# A minibinder against the helical face of a DUF5082 protein

A methionine lies on a helical face of the DUF5082 domain-containing protein from Eubacteriales, offering a binder a long, flexible, nonpolar side chain. The same face carries a phenylalanine, a glycine and a pair of acidic residues. Every structure and every judgment about binding here comes from computation, with no experiment behind it.

The target sequence, possibly one domain of the protein, is: MAGIYWYECRIEEAQRKIASLKDKLDNLNSMKSEVSNGADITQGQIEKKRKTAKDLLMMESRLPLVRSLNDKVQENVDDTFRYNMLSKFDDADAEVNSAIHKVQEEIEEQNEIIRQCRLEIIRIQEEERREAARRESERNKI

The starting 66-residue minibinder is: MSKKSSPLAELFGRALIKAIQNGKNAREAIRAMIKLLVDDEDGNLNTPPDSPAGKRMKKLLEEILK

Predicted starting complex, target first:
Amino acid sequence: MAGIYWYECRIEEAQRKIASLKDKLDNLNSMKSEVSNGADITQGQIEKKRKTAKDLLMMESRLPLVRSLNDKVQENVDDTFRYNMLSKFDDADAEVNSAIHKVQEEIEEQNEIIRQCRLEIIRIQEEERREAARRESERNKI
Amino acid sequence: MSKKSSPLAELFGRALIKAIQNGKNAREAIRAMIKLLVDDEDGNLNTPPDSPAGKRMKKLLEEILK
Repeated sequence: MAGIYWYECRIEEAQRKIASLKDKLDNLNSMKSEVSNGADITQGQIEKKRKTAKDLLMMESRLPLVRSLNDKVQENVDDTFRYNMLSKFDDADAEVNSAIHKVQEEIEEQNEIIRQCRLEIIRIQEEERREAARRESERNKI
Repeated sequence: MSKKSSPLAELFGRALIKAIQNGKNAREAIRAMIKLLVDDEDGNLNTPPDSPAGKRMKKLLEEILK
């Protein structure tokens, strides 16, 4: 049967693991922020490239048909590229959220271990008090 | 002299964005980068870059950036 010291050691081990898991959670939250920031940066890069290409076309093309065809191609490529890129960042965000949830579940598992260990310590301390009271009562019969 | 910021953390952020942008399957790319942070005790981005774990992490991140 395990004693109070054994349960206290288990609590300390679980607390150390929670600290490590919280560090990992901080890193994952920072990663989530970077995914969001990266999506914003990427949209800005797409808009800047679209504007540059349009400006160059306006400067170089003298033919209305060539300009009309380039405008149509630019619109289709921009929409498709933007949607595909946003989908990549949405997929990344979903994966980070899944990892965050998994780490949070691991933290809850450690908190449950701590809770169970504390209940066992209380049970042992109560049994020790009852035994001490019985010994004191028997000594006083003399 | 900046000792508060982690060189590995800055490198990781740049590699993350590039992996998402260039990956055919962003889920697989991001899953691999998550694994670097979660599955290994030495996955802490504050690890000194000249340690054995830091050197491994730096090499992986630099390969992603290429």

The binder's helix 1 lays Phe12, Leu16, Ile17, Ile20 and Gln21 across a strip of the target that includes Met31, Gly38 and Phe89. Helix 2 adds the nonpolar Ile30, Ile34, Leu37 and Val38, while its arginines meet the acidic pair, target Asp91 and Glu95. Each step makes one or more replacements in the baseline, the best binder so far, and is compared with it.

## The polar edges

Step 1 changes glutamate 10 to arginine in helix 1, where the glutamate has no stable contact with the target. Predicted affinity increases, and Arg10 joins the baseline. The arginine only grazes target Glu34, but binder Ser5 now hydrogen bonds to that residue and binder Phe12 rests against it. Binder Leu16 trades target Met31 for Val35, and some packing on target Phe89 and Ala92 is lost. A positive charge probably suits the neighborhood of Glu34 better than a negative one.

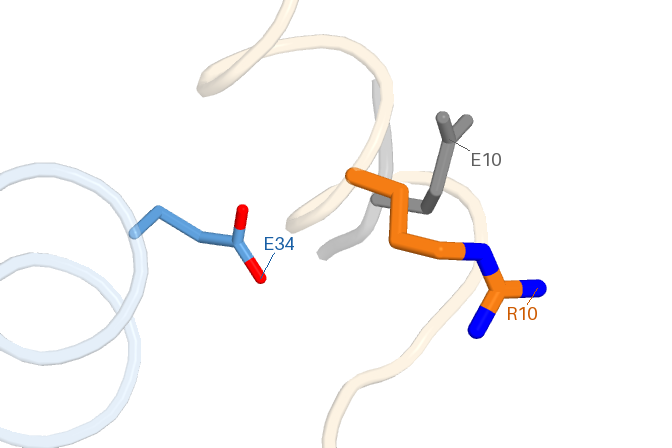
Glutamate 10 (old side chain, gray) to arginine (new, orange) beside target Glu34 (blue), with the old binder laid onto the new pose. These views use one predicted model apiece and draw its polar contacts as dashes; the description keeps to bonds found in a majority of the models.

Step 2 combines arginine 10 to lysine with asparagine 46 to aspartate. The arginine grazes target Glu34, and the asparagine, in the loop after helix 2, brushes target Asp26, Asn27 and Ser30. The pair comes out behind in the prediction and is dropped. No reliable pose emerges. Repulsion from target Asp26 is plausible, but either replacement could be responsible.

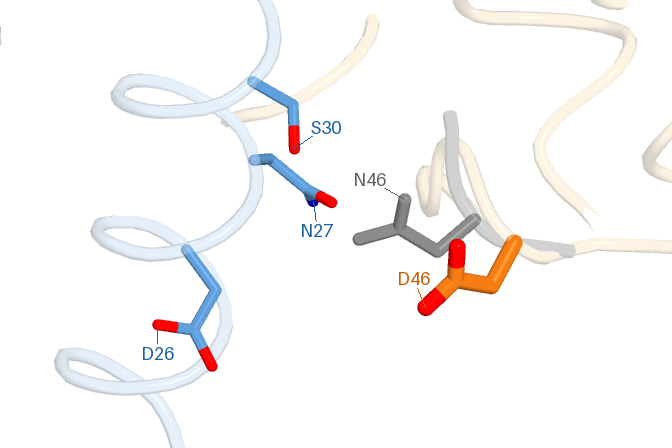
Asparagine 46 to aspartate, with target Asp26, Asn27 and Ser30.

Step 3 changes lysine 24 to glutamine and arginine 27 to serine. The lysine, in the loop before helix 2, lightly touches target Lys88; the arginine, in helix 2, forms salt bridges with target Asp91 and Glu95. The combination is predicted to be harmful, so the baseline stands. The binder's placement becomes uncertain. Serine cannot form those bridges, a likely cost, though the glutamine may also matter.

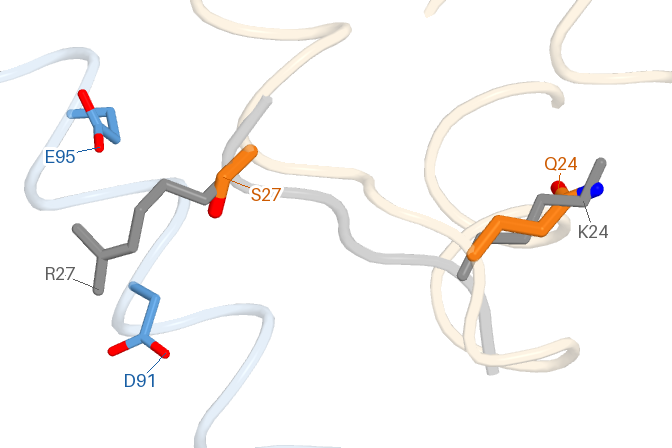
Arginine 27 to serine and lysine 24 to glutamine, with target Asp91 and Glu95.

Step 4 changes only asparagine 46 to glycine, removing the side chain that brushes target Asp26, Asn27 and Ser30. Predicted affinity decreases, and the asparagine stays. Glycine keeps just a faint contact with Asn27. Some packing appears elsewhere, but binder Phe12 loses target Glu34 and binder Ile17 loses target Ile41. Glycine allows more backbone freedom, which may loosen the loop.

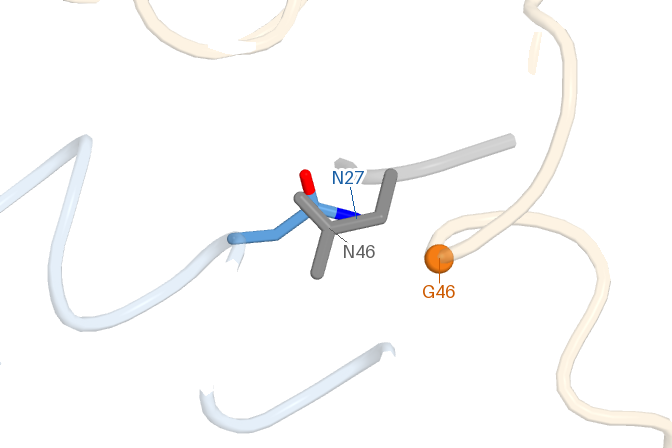
Asparagine 46 to glycine near target Asn27, with the old binder laid onto the new pose.

## The acidic pair and the nonpolar face

Step 5 pairs arginine 27 to tyrosine with leucine 45 to valine. The arginine bridges target Asp91 and Glu95, while the loop leucine lies against target Met31 and makes a backbone hydrogen bond to target Asn27. This variant falls far behind in the prediction and is set aside, with no dependable pose. Tyrosine removes a charge and valine shortens a nonpolar side chain; their effects cannot be separated.

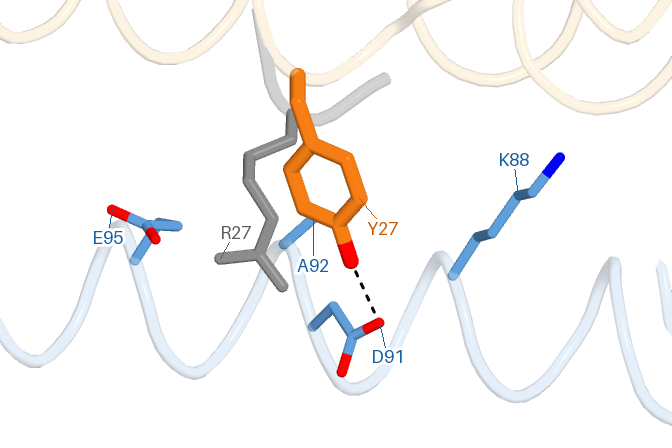
Arginine 27 to tyrosine, with target Lys88, Asp91, Ala92 and Glu95.

Step 6 changes arginine 27 to glutamate, reversing the charge that meets target Asp91 and Glu95. The replacement is predicted to be harmful and is not kept. The salt bridges give way to a negative charge near Glu95, and binder Ile34 loses target Leu28. Since this replacement comes alone, it gives cleaner grounds for inferring that position 27 prefers a positive charge.

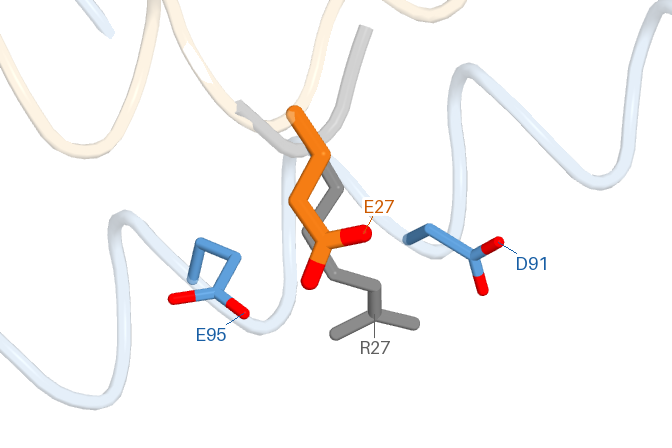
Arginine 27 to glutamate, with target Asp91 and Glu95.

Step 7 changes isoleucine 20 to glutamate in helix 1, where the isoleucine rests on target Lys88 and Phe89. Predicted affinity decreases sharply, and the baseline is unchanged. The variant has no trustworthy pose. A nearby lysine might seem to invite an acid, but its stem is hydrocarbon, and burying a charge between that stem and an aromatic ring is probably costly.

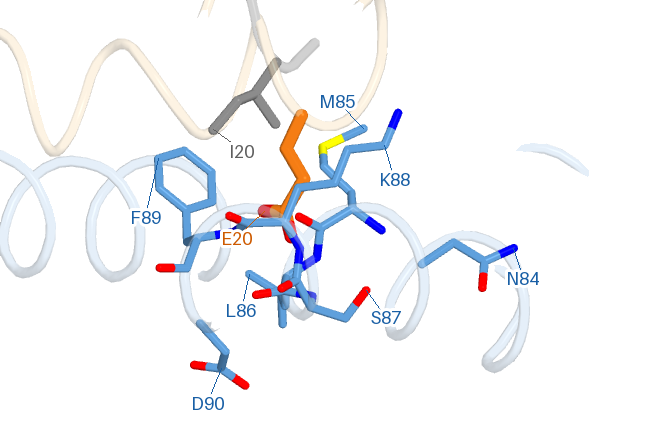
Isoleucine 20 to glutamate near target Met85, Lys88 and Phe89, with the variant laid onto the earlier pose.

Step 8 changes leucine 16 to phenylalanine and valine 38 to leucine. In helix 1, the leucine contacts target Val35 and Phe89; in helix 2, the valine contacts target Leu28 and makes a backbone hydrogen bond to target Lys24. The pair comes out behind in the prediction, and neither is kept. Binder Phe16 touches target Phe89 and Ala92, while binder Leu38 keeps the hydrogen bond but loses Leu28. The bond from binder Ser5 to target Glu34 also disappears. Either larger side chain may shift how the helices sit.

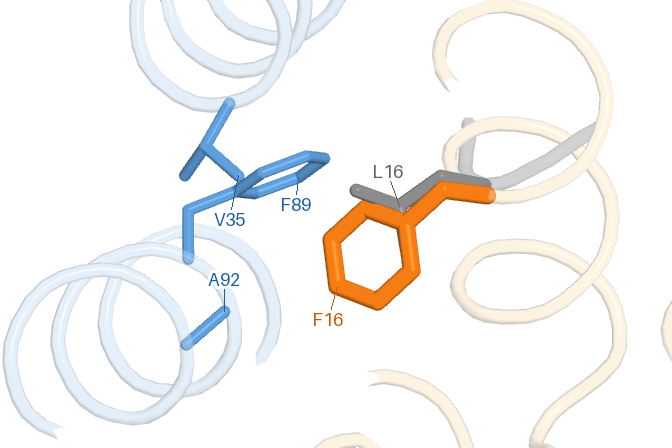
Leucine 16 to phenylalanine, with target Val35, Phe89 and Ala92.

Step 9 changes arginine 27 to lysine and arginine 31 to glutamate in helix 2. Both arginines form salt bridges with target Glu95, and Arg27 also reaches target Asp91. Together the replacements are predicted to be helpful, and both enter the baseline. Lys27 keeps a bridge to Glu95, while binder Glu31 puts a like charge close to it. These contacts do not explain the gain, and neither replacement can take the credit alone.

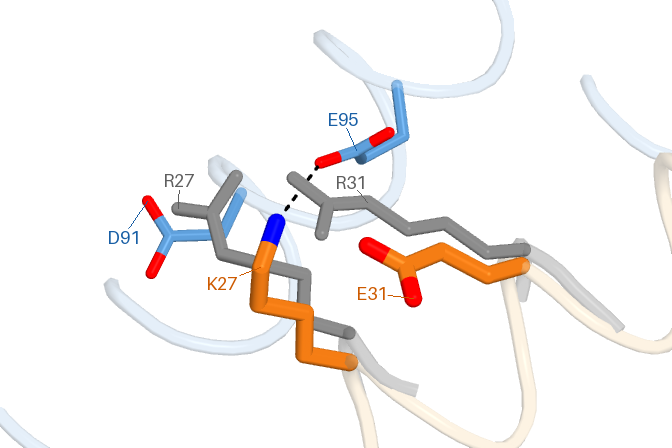
Arginine 27 to lysine and arginine 31 to glutamate, with target Asp91 and Glu95.

## The loops flanking helix 2

Step 10 changes asparagine 25 to tyrosine, at a loop position with no lasting target contact. Predicted affinity decreases greatly, so the asparagine remains. There is no reliable pose to inspect. Asparagine readily adopts the backbone shapes of tight turns, and a bulky ring may suit this loop poorly.

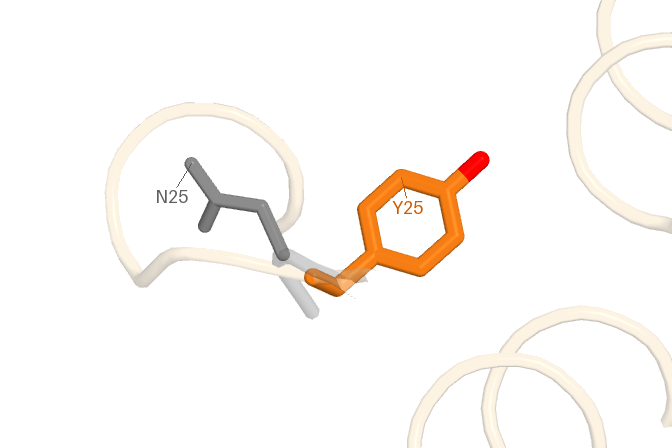
Asparagine 25 to tyrosine, with no target residue close enough to draw.

Step 11 changes asparagine 44 to leucine in the other loop, where the asparagine just reaches target Asn27. This is predicted to be very harmful and is discarded. The binder can no longer be placed with confidence. So faint a contact hardly explains the loss; perhaps the asparagine shapes the loop that presents binder Leu45.

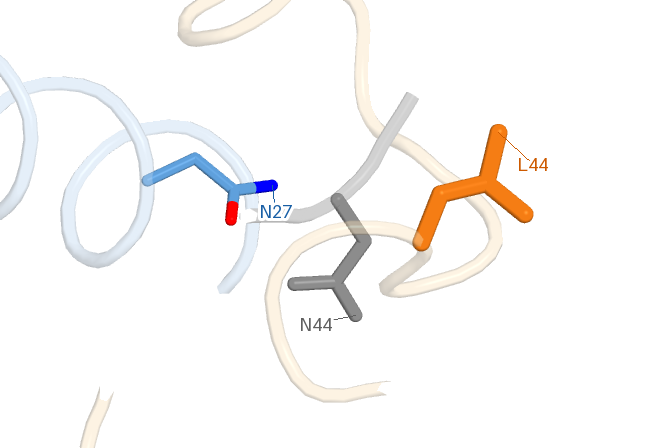
Asparagine 44 to leucine near target Asn27, with the variant laid onto the earlier pose.

## Around target Phe89 and Met31

Step 12 changes isoleucine 17 to threonine in helix 1, where the isoleucine lies over target Gly38 and Ile41. The variant comes out ahead in the prediction and becomes the baseline. Thr17 contacts target Gly38 and Phe89, and binder Gln21 gains a hydrogen bond to target Thr42, although binder Leu16 loses target Val35 and Phe89. The smaller branched side chain may let the helix settle more comfortably over the glycine.

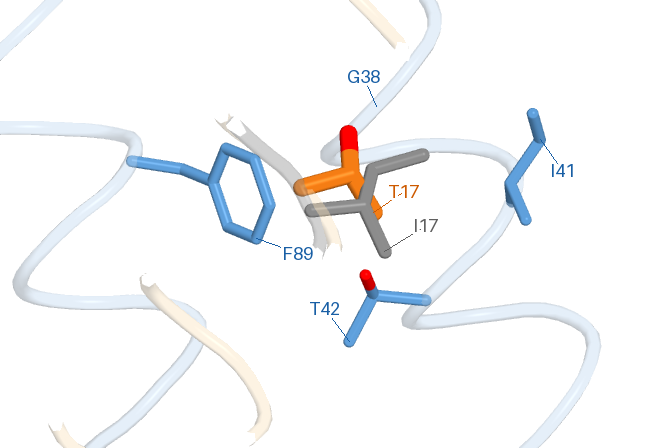
Isoleucine 17 to threonine, with target Gly38, Ile41, Thr42 and Phe89.

Step 13 changes leucine 37 to valine in helix 2, where the leucine meets target Asn27 and Met31. The replacement is predicted to be harmless but brings no clear gain, so leucine stays. Valine keeps both contacts and adds target Leu28, while binder Ile30 and Ile34 lose Met31. The gains and losses plausibly cancel.

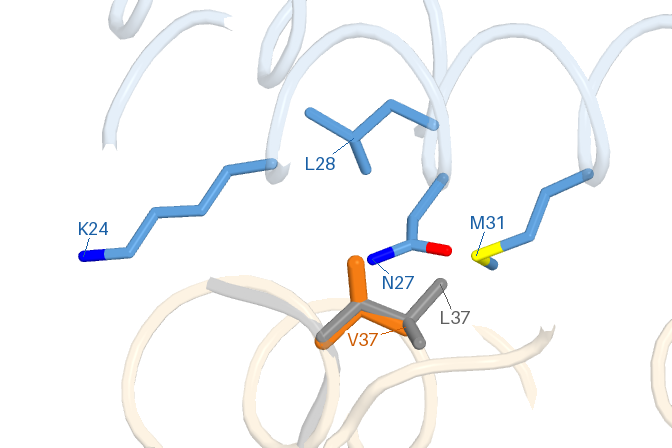
Leucine 37 to valine, with target Lys24, Asn27, Leu28 and Met31.

Step 14 combines asparagine 25 to tyrosine with methionine 33 to alanine. The asparagine has no regular partner on the target; the methionine, in helix 2, leans on target Met31. The pair comes out far behind in the prediction and is dropped. The tyrosine touches target Lys88 and Asp91 and hydrogen bonds to the backbone of target Ala92. The alanine makes no stable contact, and binder Ile30 loses Met31 and Ala92. Either replacement could be disturbing the central packing.

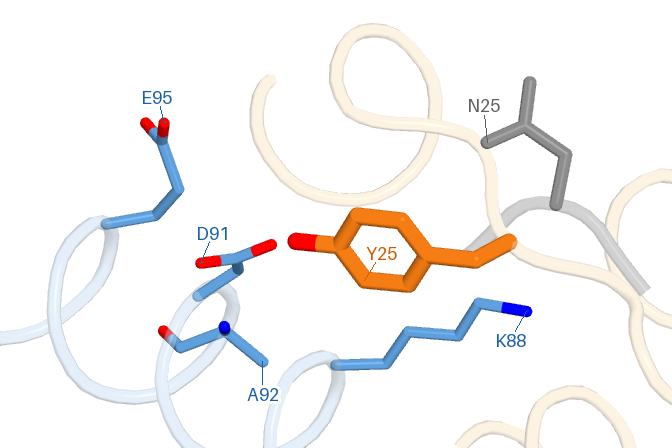
Asparagine 25 to tyrosine, with target Lys88, Asp91, Ala92 and Glu95.

Step 15 changes isoleucine 20 to alanine, at a position now resting against target Met85, Lys88 and Phe89. Predicted affinity decreases steeply, and isoleucine is retained. No convincing pose is found. With alanine and glutamate both faring so poorly, the position appears to need nonpolar bulk.

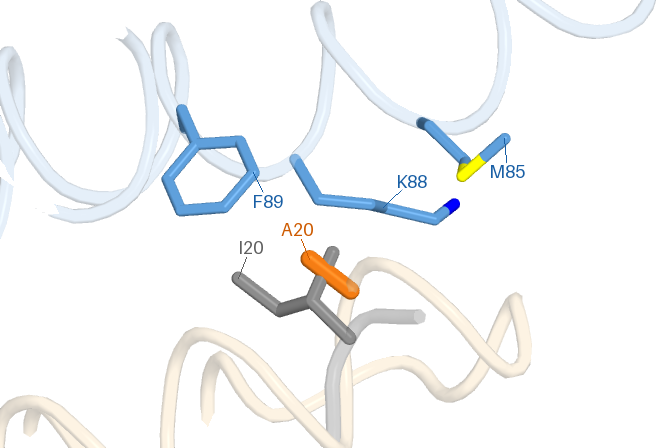
Isoleucine 20 to alanine, with target Met85, Lys88 and Phe89.

Step 16 applies asparagine 25 to tyrosine alone to the current baseline, where the asparagine still lacks a stable target contact. It is predicted to be very harmful and is not adopted. The ring reaches target Lys88 and Asp91, but binder Ile30 again loses target Met31 and Ala92, and binder Gln21 loses target Met85. Tyrosine thus causes a large predicted loss even with binder Met33 intact, perhaps by distorting the loop and unseating the helices.

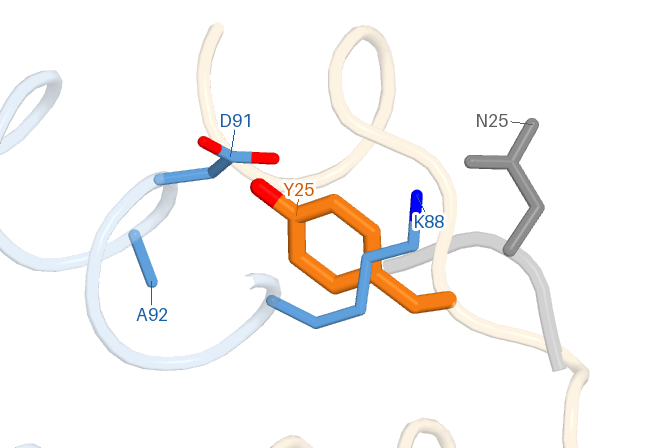
Asparagine 25 to tyrosine, with target Lys88, Asp91 and Ala92.

Step 17 changes leucine 45 to alanine and methionine 57 to tyrosine. The leucine contacts target Met31 and makes a backbone hydrogen bond to target Asn27; the methionine, in helix 3, has no persistent target contact. Predicted affinity decreases greatly, leaving the baseline as it is. The pose is uncertain. Alanine may uncover Met31, or tyrosine may disturb the binder's own fold.

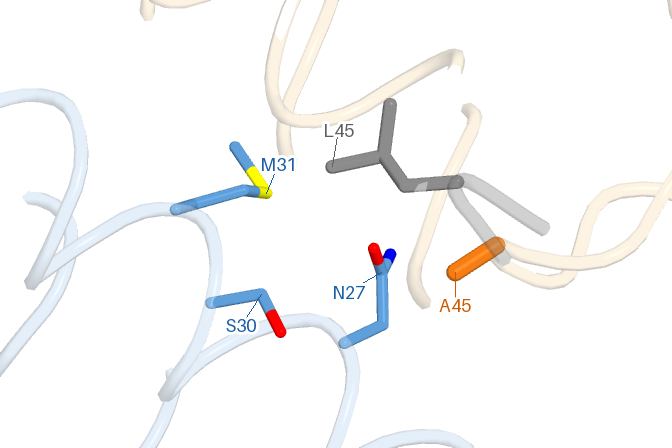
Leucine 45 to alanine, with target Asn27, Ser30 and Met31.

## The whole interface

The best design is the baseline from step 12, carrying Arg10, Thr17, Lys27 and Glu31. It comes out far ahead of the start in the prediction, with a confidently modelled interface.

Its sequence is: MSKKSSPLARLFGRALTKAIQNGKNAKEAIEAMIKLLVDDEDGNLNTPPDSPAGKRMKKLLEEILK

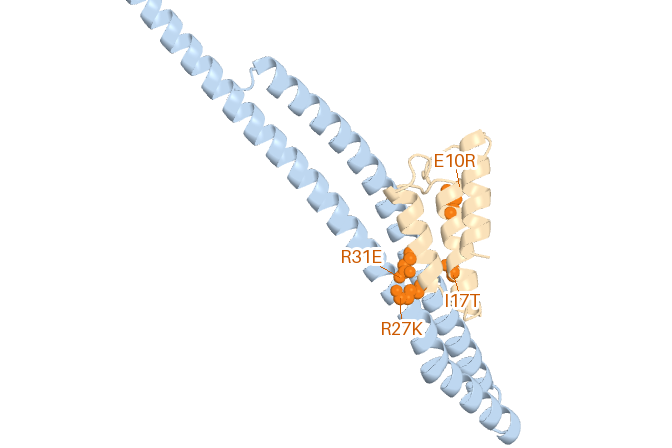
The final complex, with the target pale blue, the binder pale orange and side chains that differ from the start as orange spheres.

The predictions favor a binder that surrounds target Met31 with nonpolar side chains, here Phe12, Ile30, Met33, Ile34, Leu37 and Leu45, with valine tolerated at 37. They favor a substantial nonpolar residue at binder position 20 against target Met85, Lys88 and Phe89, and the smaller threonine at 17 over target Gly38.

At the edges, they favor arginine at binder position 10 near target Glu34 and a positive charge at 27 facing target Glu95. The modelled hydrogen bonds link binder Ser5 to target Glu34, binder Gln21 to target Thr42 and Gln45, and the backbone of binder Gly43 and Leu45 to target Asn27.

In the binder, the predictions disfavor glutamate or alanine at 20, glutamate at 27, and enlarging 16 and 38 together. They also favor keeping the loop asparagines: tyrosine at 25, leucine at 44 and glycine at 46 each lower predicted affinity, although the residues they replace make little or no contact with the target.